User: The target is a STAS domain-containing protein from Acidobacteriota, possibly one domain of it: MRQKGNTGNLMNVRSRREGNVAVIYAGDYLNKLSGERIERECQNQLDAGCQSLILSFKETQLVNSIGVSILLGVLDAAEKVGATLVFSDLNKANNELFDMLGLSLHVKIMDDEQAAISALQPATIQNHA

The starting design is an 87-residue minibinder: MSEEAKELAERMKKKLKEIAKKYPGFEEKVEKVIKIIDENPEIREKVAERARKSGILLLQIEYILKKAYEGEEELLEELEKVLKRLA

The predicted pose of the binder on its target:
């Protein structure tokens, strides 16, 4: 029996899979609400056994302080289970912010999604031919 | 507990004490965290193990306290969630 009325909120986190890598998109403004959606999606992927996640900031203009705290929590959760989480596509302002906070010492930051996918895609070493 | 793990735990405590000096009004919260680390060998080992790989938990605690001190007191709700992850 399906649950009725469990709609959550209307702002969905966009994500996709590229092989064993999950790409999760931070929206235009990373705040408490969007950050909690990202955290939930990351946790869902980790619970499903995903070991490689990309948080893409391609669409992200701004990040507030609660959003930053949630990002740190997501990084900690991934590290606790031995999963790899990288960031991609930071704009200049957000890159500088993360550098000032020392976050860049704890997460690999890639220029774009393709670079991040290539670095994380285990299928590049698996040859089933 | 390895010598590296002891150094990492002491470094975390030193950082927390520095935070307490910078952010008057939160000394009791910081001292409570230090006591939890000192009095709970299991938590101390978990903190040292995580800090061997990274200092993300400490960075999150410092960030929350800094923002709360600057007036963003809603960040203190995030601190409660972070402290539960220590246990």
């Amino acid at each position: 029996m399906r649950q009725k009325g469990n709609t959550g909120n209307l702002m969905n986190v966009r994500s996709r899979r590229e092989g064993n890598v999950a790409v999760i998109y931070a929206g235009d403004y990373l705040n408490k609400l969007s950050g909690e959606r990202i955290e939930r999606e990351c946790q869902n992927q980790l619970d499903a056994g995903c070991q490689s996640l990309i948080l893409s900031f391609k669409e992200t203009q701004l990040v507030n302080s609660i959003g930053v705290s949630i990002l740190l929590g997501v990084l900690d959760a991934a590290e606790k289970v031995g999963a790899t989480l990288v960031f991609s596509d930071l704009n200049k302002a957000n890159n500088e912010l993360f550098d000032m906070l020392g976050l860049s010492l704890h997460v690999k930051i890639m220029d774009d999604e393709q670079a991040a996918i290539s670095a994380l895609q285990p299928a590049t070493i698996q040859n089933h031919a | 507990m390895s010598e590296e793990a002891k150094e990492l735990a002491e470094r975390m405590k030193k950082k927390l004490k520095e935070i307490a000096k910078k952010y008057p009004g939160f000394e009791e919260k910081v001292e409570k965290v230090i006591k939890i680390i000192d009095e709970n060998p299991e938590i101390r080992e978990k903190v040292a193990e995580r800090a061997r790989k990274s200092g993300i938990l400490l960075l999150q605690i410092e960030y929350i306290l800094k923002k709360a001190y600057e007036g963003e007191e809603e960040l203190l709700e995030e601190l409660e969630k972070v402290l539960k992850r220590l246990a």

Where do they meet?

Model: On a largely helical face of the target. Binder I56, L59, Q60 and Y63 gather around target L72. At one end of the site, binder R50 and R85 form salt bridges with target D76, and binder S54 hydrogen-bonds to target E79. At the other, binder K67 and E72 meet target S65, while binder E74 and L75 rest against target I66. All structures and effects on binding here are computed, not measured in experiments.

User: Take the best design so far as the parent sequence each time. What does E74K do?

Model: It brings a large predicted loss. E74, in binder helix 5, lies against target I66, and with lysine the binder has no reliable placement. The charge reversal may be responsible, though contact with a nonpolar residue doesn't explain a preference for acid.

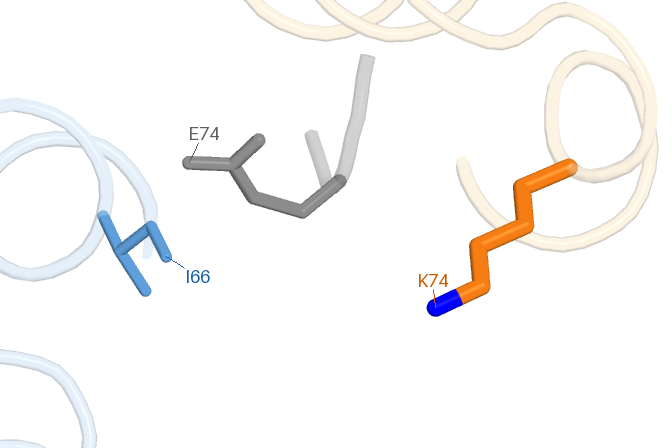
E74K overlaid on the parent's pose near target I66, with the old side chain gray, the new one orange and target residues blue. Dashes in these pictures mark polar contacts in a single prediction; the text follows the consensus of the predictions, so the two can differ.

User: And E62D, in binder helix 4?

Model: This mutant ranks far worse. E62 has no consistent contact with the target, yet shortening it leaves the binding position uncertain. Aspartate favors helices less than glutamate does, so the cost may arise within the binder.

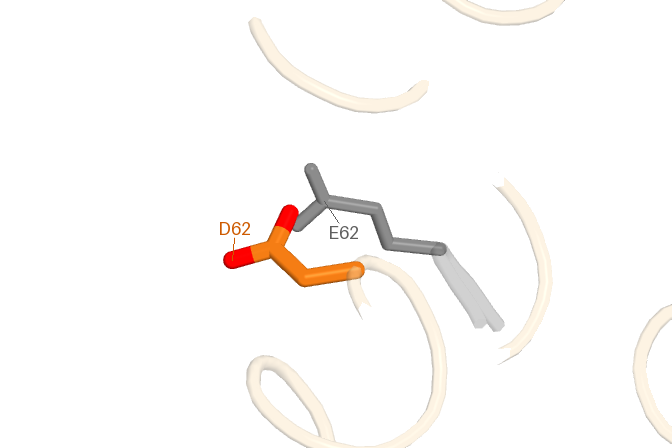
E62D overlaid on the parent's pose, with no target residue close enough to draw.

User: How does K67Q fare?

Model: It comes out far behind in the prediction. The helix 4 lysine leans on target S65, while the glutamine mutant cannot be docked with confidence. Lysine's reach or its charge may be needed there.

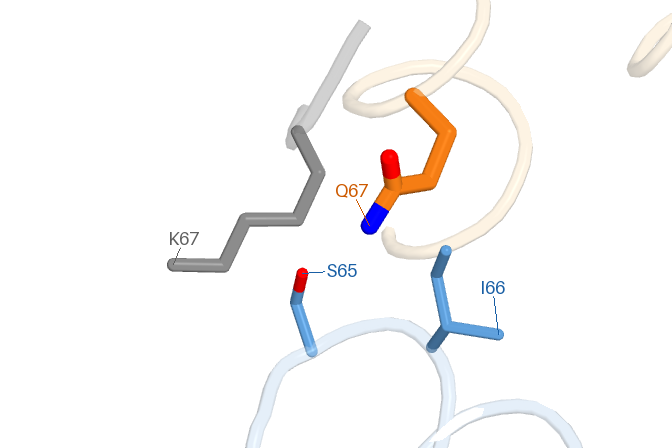
K67Q overlaid on the parent's pose, beside target S65 and I66.

User: What about G55D?

Model: G55D ranks better and becomes the parent sequence. Both glycine and aspartate only graze target H106, but elsewhere binder E78 gains contact with target S69. Replacing a flexible glycine may steady helix 4, although the local contacts offer no clear explanation.

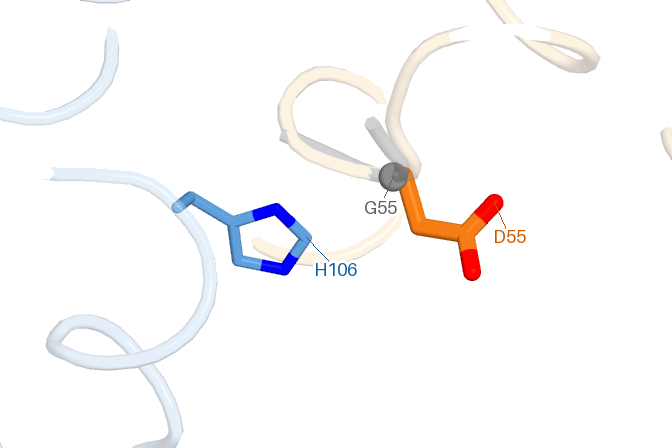
G55D beside target H106.

User: What happens with L75M?

Model: It is a predicted gain, so the parent sequence now carries G55D and L75M. Like leucine, methionine sits against target S65 and I66, and its flexible, unbranched chain may fit them more comfortably. Other contacts rearrange: binder I64 meets target S69 as binder Y63 leaves it, and binder R85 moves its salt bridge from target D76 to E39.

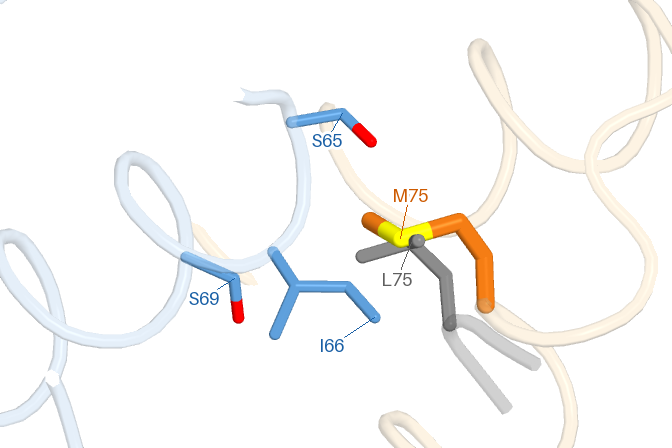
L75M with target S65, I66 and S69.

User: And D55R together with E78Q?

Model: The pair is predicted to improve binding, and both join L75M in the parent sequence. In the outgoing parent's model, D55 hydrogen-bonds to target H106, which arginine merely brushes. In helix 5, E78 touches and hydrogen-bonds to target S69, whereas glutamine settles against target I66. Shedding negative charge may suit a site bordered by acidic residues, but neither mutation can be credited alone.

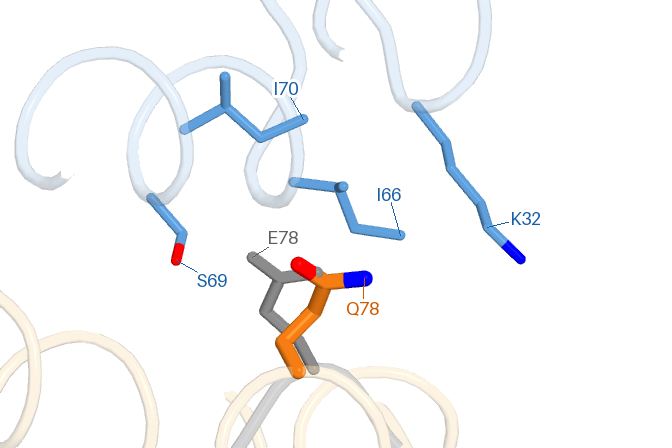
E78Q among target K32, I66, S69 and I70.

User: What do S54G and E74D do in combination?

Model: They rank far worse. The loop residue S54 hydrogen-bonds to target E79, and glycine still does so through its backbone. The shorter D74 hardly reaches target I66, and binder R50 loses both its salt bridge to target E79 and its contact with target K80. A looser loop or the reduced reach could be at fault; the pair doesn't separate them.

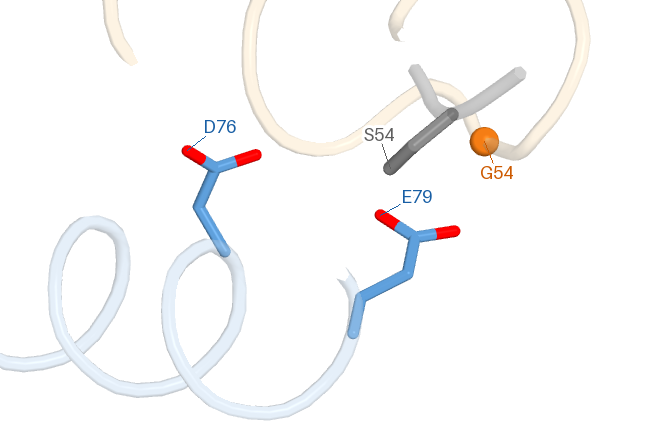
S54G near target D76 and E79.

User: How about K81Y, in helix 5?

Model: That is a predicted loss. In the parent sequence, K81 forms a salt bridge with target E36. Tyrosine trades it for a hydrogen bond to target E39, and a neutral donor is probably a poorer partner for this acidic patch.

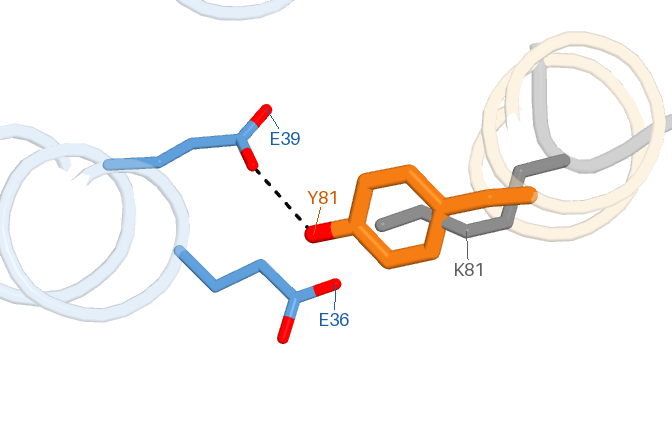
K81Y with target E36 and E39.

User: And K81N at the same position?

Model: It falls far behind in the prediction. The salt bridge to target E36 disappears, and the short asparagine finds no lasting replacement. Taken with tyrosine, this suggests that reaching the acidic patch helps, and reaching it with a positive charge helps more.

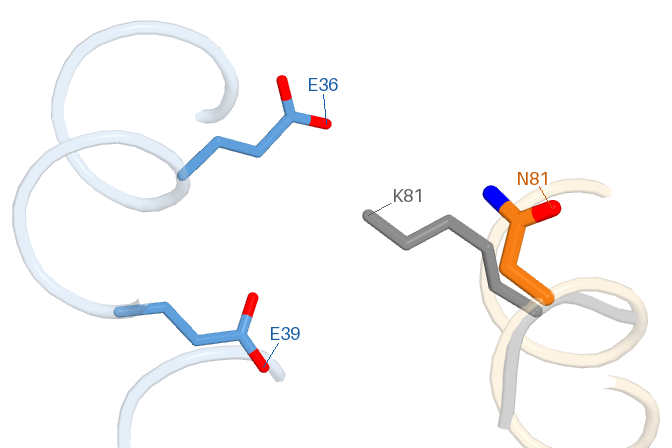
K81N with target E36 and E39.

User: What is the effect of R50T?

Model: It is predicted to impair binding severely. From helix 3, R50 forms salt bridges with target D76 and E79, hydrogen-bonds to the D76 backbone and lies along target K80. Threonine has neither the length nor the charge for this, which likely explains why no dependable binding mode emerges.

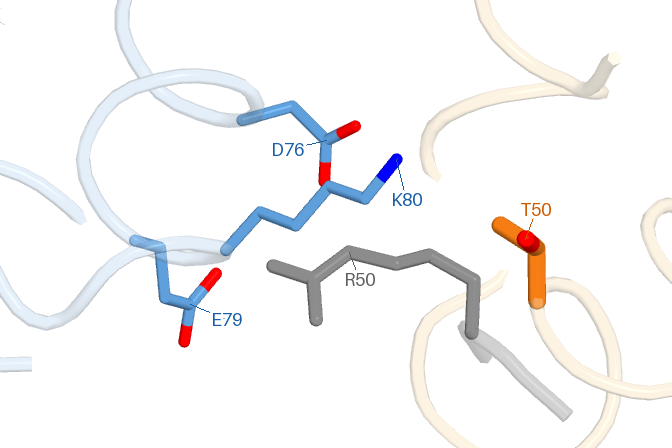
R50T overlaid on the parent's pose, near target D76, E79 and K80.

User: What does M75K give?

Model: A large predicted loss. Methionine nestles against target S65 and I66, while the lysine mutant has no trustworthy placement. Since leucine and methionine both fit here, the likely problem is a charge in a spot that favors nonpolar side chains.

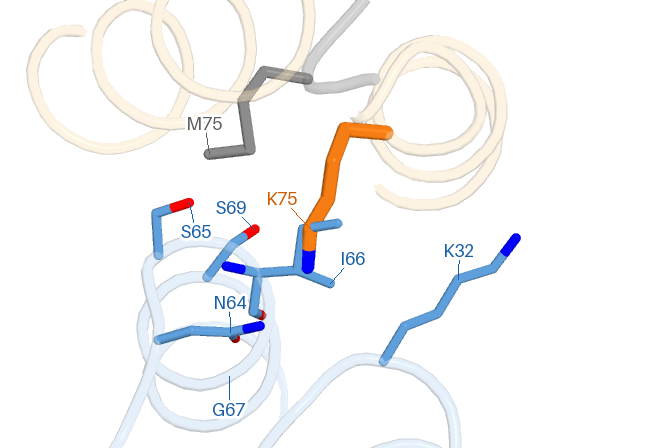
M75K overlaid on the parent's pose, amid target K32, N64, S65, I66, G67 and S69.

User: How does R50A compare with the parent sequence?

Model: It ranks far worse. Alanine keeps none of arginine's contacts with target D76, E79 and K80. The binder shifts, and its I56 loses touch with target L72. Together with the threonine mutant, this suggests that R50 helps position the whole binder.

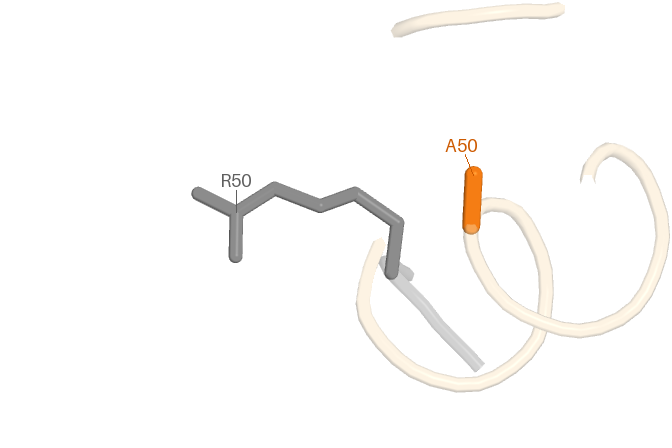
R50A with the old binder overlaid on the new pose and no target residue close enough to draw.

User: And L57M, in helix 4?

Model: The prediction is essentially unchanged, and the parent sequence keeps leucine. Leucine only skims target D76, while methionine makes fuller contact. Extra nonpolar surface against a charged residue apparently adds little.

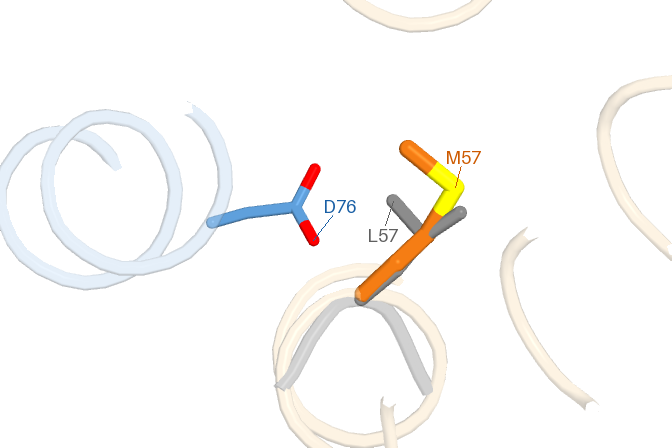
L57M beside target D76.

User: What if the mutation is L57R?

Model: It comes out behind in the prediction. Arginine goes beyond leucine's glancing contact to lie against target D76 and form a salt bridge, but binder R50 loses contact with target K80. The new arginine may compete with R50 around D76, as an uncharged methionine would not.

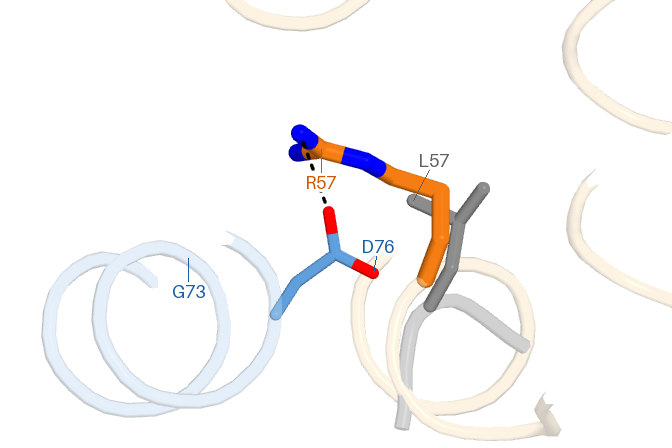
L57R near target G73 and D76.

User: What about I56L with L59F?

Model: Together they give a large predicted loss. Leucine at 56 retains isoleucine's contacts with target L75, D76 and H106 but loses target L72. Phenylalanine at 59 keeps L72 and spreads to target G102, L103 and H106. The wider contact may come with a poorer fit for helix 4, though either mutation could be responsible.

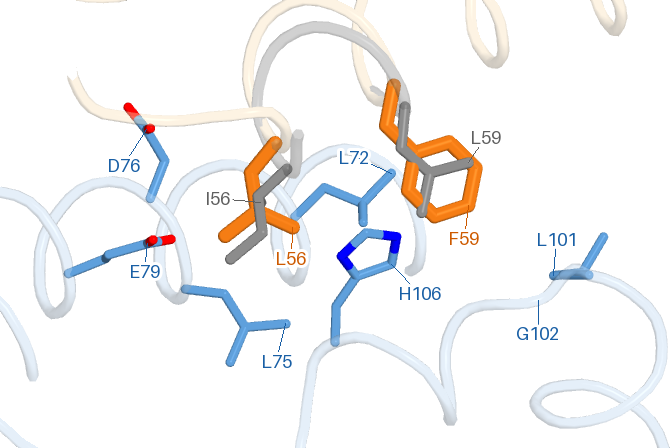
I56L and L59F with target L72, L75, D76, E79, L101, G102 and H106.

User: How does E72D do?

Model: It ranks far worse. From a binder loop, E72 hydrogen-bonds to target S65, which aspartate scarcely touches. The charge is the same, so the missing methylene probably leaves the carboxylate short of its partner.

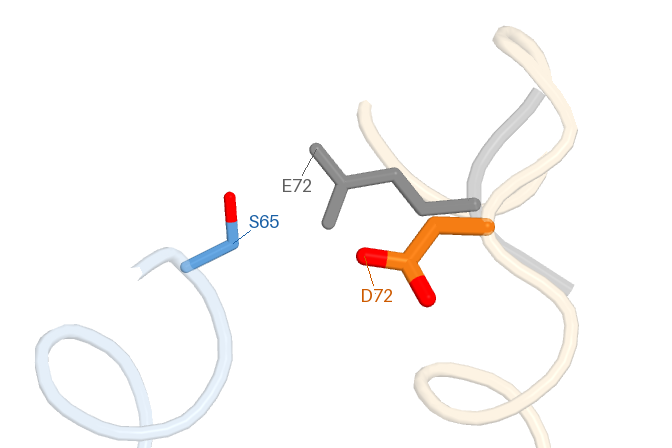
E72D beside target S65.

User: And R55Y combined with L59F?

Model: This mutant lands far behind in the prediction. Tyrosine, like arginine, only brushes target H106. F59 keeps leucine's contact with target L72 and adds L103 and H106, while binder Y63 gains target S69 and L72. Both mutants containing L59F lose heavily, which casts suspicion on the bulky ring, but it never appears alone.

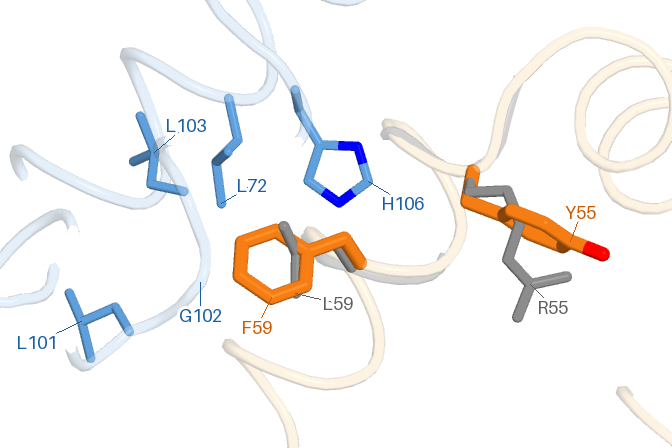
L59F and R55Y with target L72, L101, G102, L103 and H106.

User: What comes of R85Q, in helix 5?

Model: It is predicted to impair binding sharply. In the current parent sequence, R85 has only slight contact with target E39, and glutamine has no stable partner. So small a change doesn't account for the loss, though longer-range attraction to the target's acids may matter.

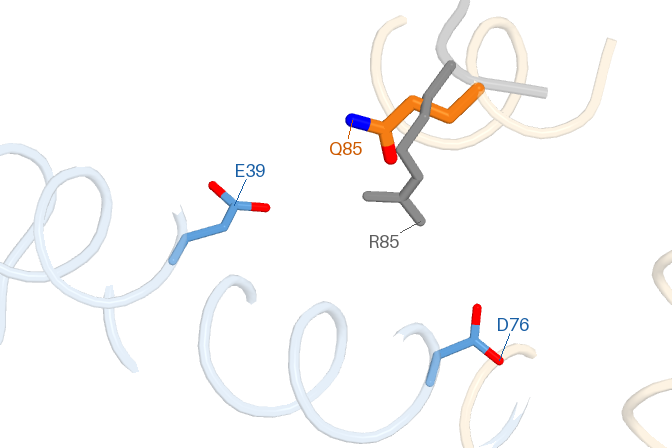
R85Q with target E39 and D76.

User: And S54P?

Model: It ranks worse. Proline cannot donate serine's hydrogen bond to target E79, and binder R50 loses its salt bridge to that residue and sits near the like-charged target K80. Binder K53 now touches E79 and hydrogen-bonds to its backbone, apparently without making up the difference. As in the mutant containing S54G, replacing serine accompanies a disturbed R50.

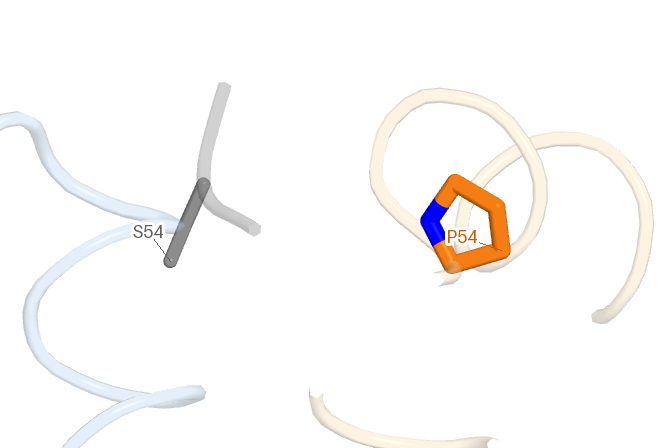
S54P with the old binder overlaid on the new pose and no target residue close enough to draw.

User: Which design is best overall?

Model: The one carrying G55R, L75M and E78Q relative to the start. It ranks far better than the starting design, and its interface is predicted with confidence.

Its sequence is: MSEEAKELAERMKKKLKEIAKKYPGFEEKVEKVIKIIDENPEIREKVAERARKSRILLLQIEYILKKAYEGEEEMLEQLEKVLKRLA

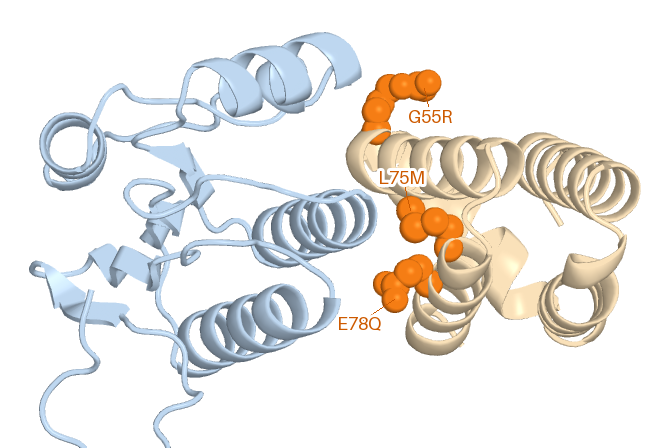
The final complex, with the target pale blue, the binder pale orange and side chains that differ from the start as orange spheres.

User: What does this target want from a binder?

Model: The predictions favor a nonpolar center with well-placed charges around it. Binder I56 and L59 cover target L72, with I56 extending to target L75 and H106. Binder Q60 hydrogen-bonds to the backbone of target S69, and binder Y63 rests against target S65, V68 and L101.

The target's acidic borders favor long, positive side chains: binder R50 for D76 and E79, supported by the hydrogen bond from binder S54, and binder K81 for E36. Arginine is also preferred at binder 85 despite its faint contact.

Around target S65 and I66, the predictions favor lysine at binder 67, full-length glutamates at 72 and 74, and methionine at 75. Glutamine at 78 and arginine at 55 are supported only as a pair.

They argue against removing the positive charges at binder 50, 67, 81 or 85, putting lysine at 74 or 75, adding arginine at 57 or proline at 54, and shortening the glutamates at 62 or 72. Phenylalanine at 59 is suspect. Extra contacts alone do not ensure a predicted gain, particularly when they disturb existing ones.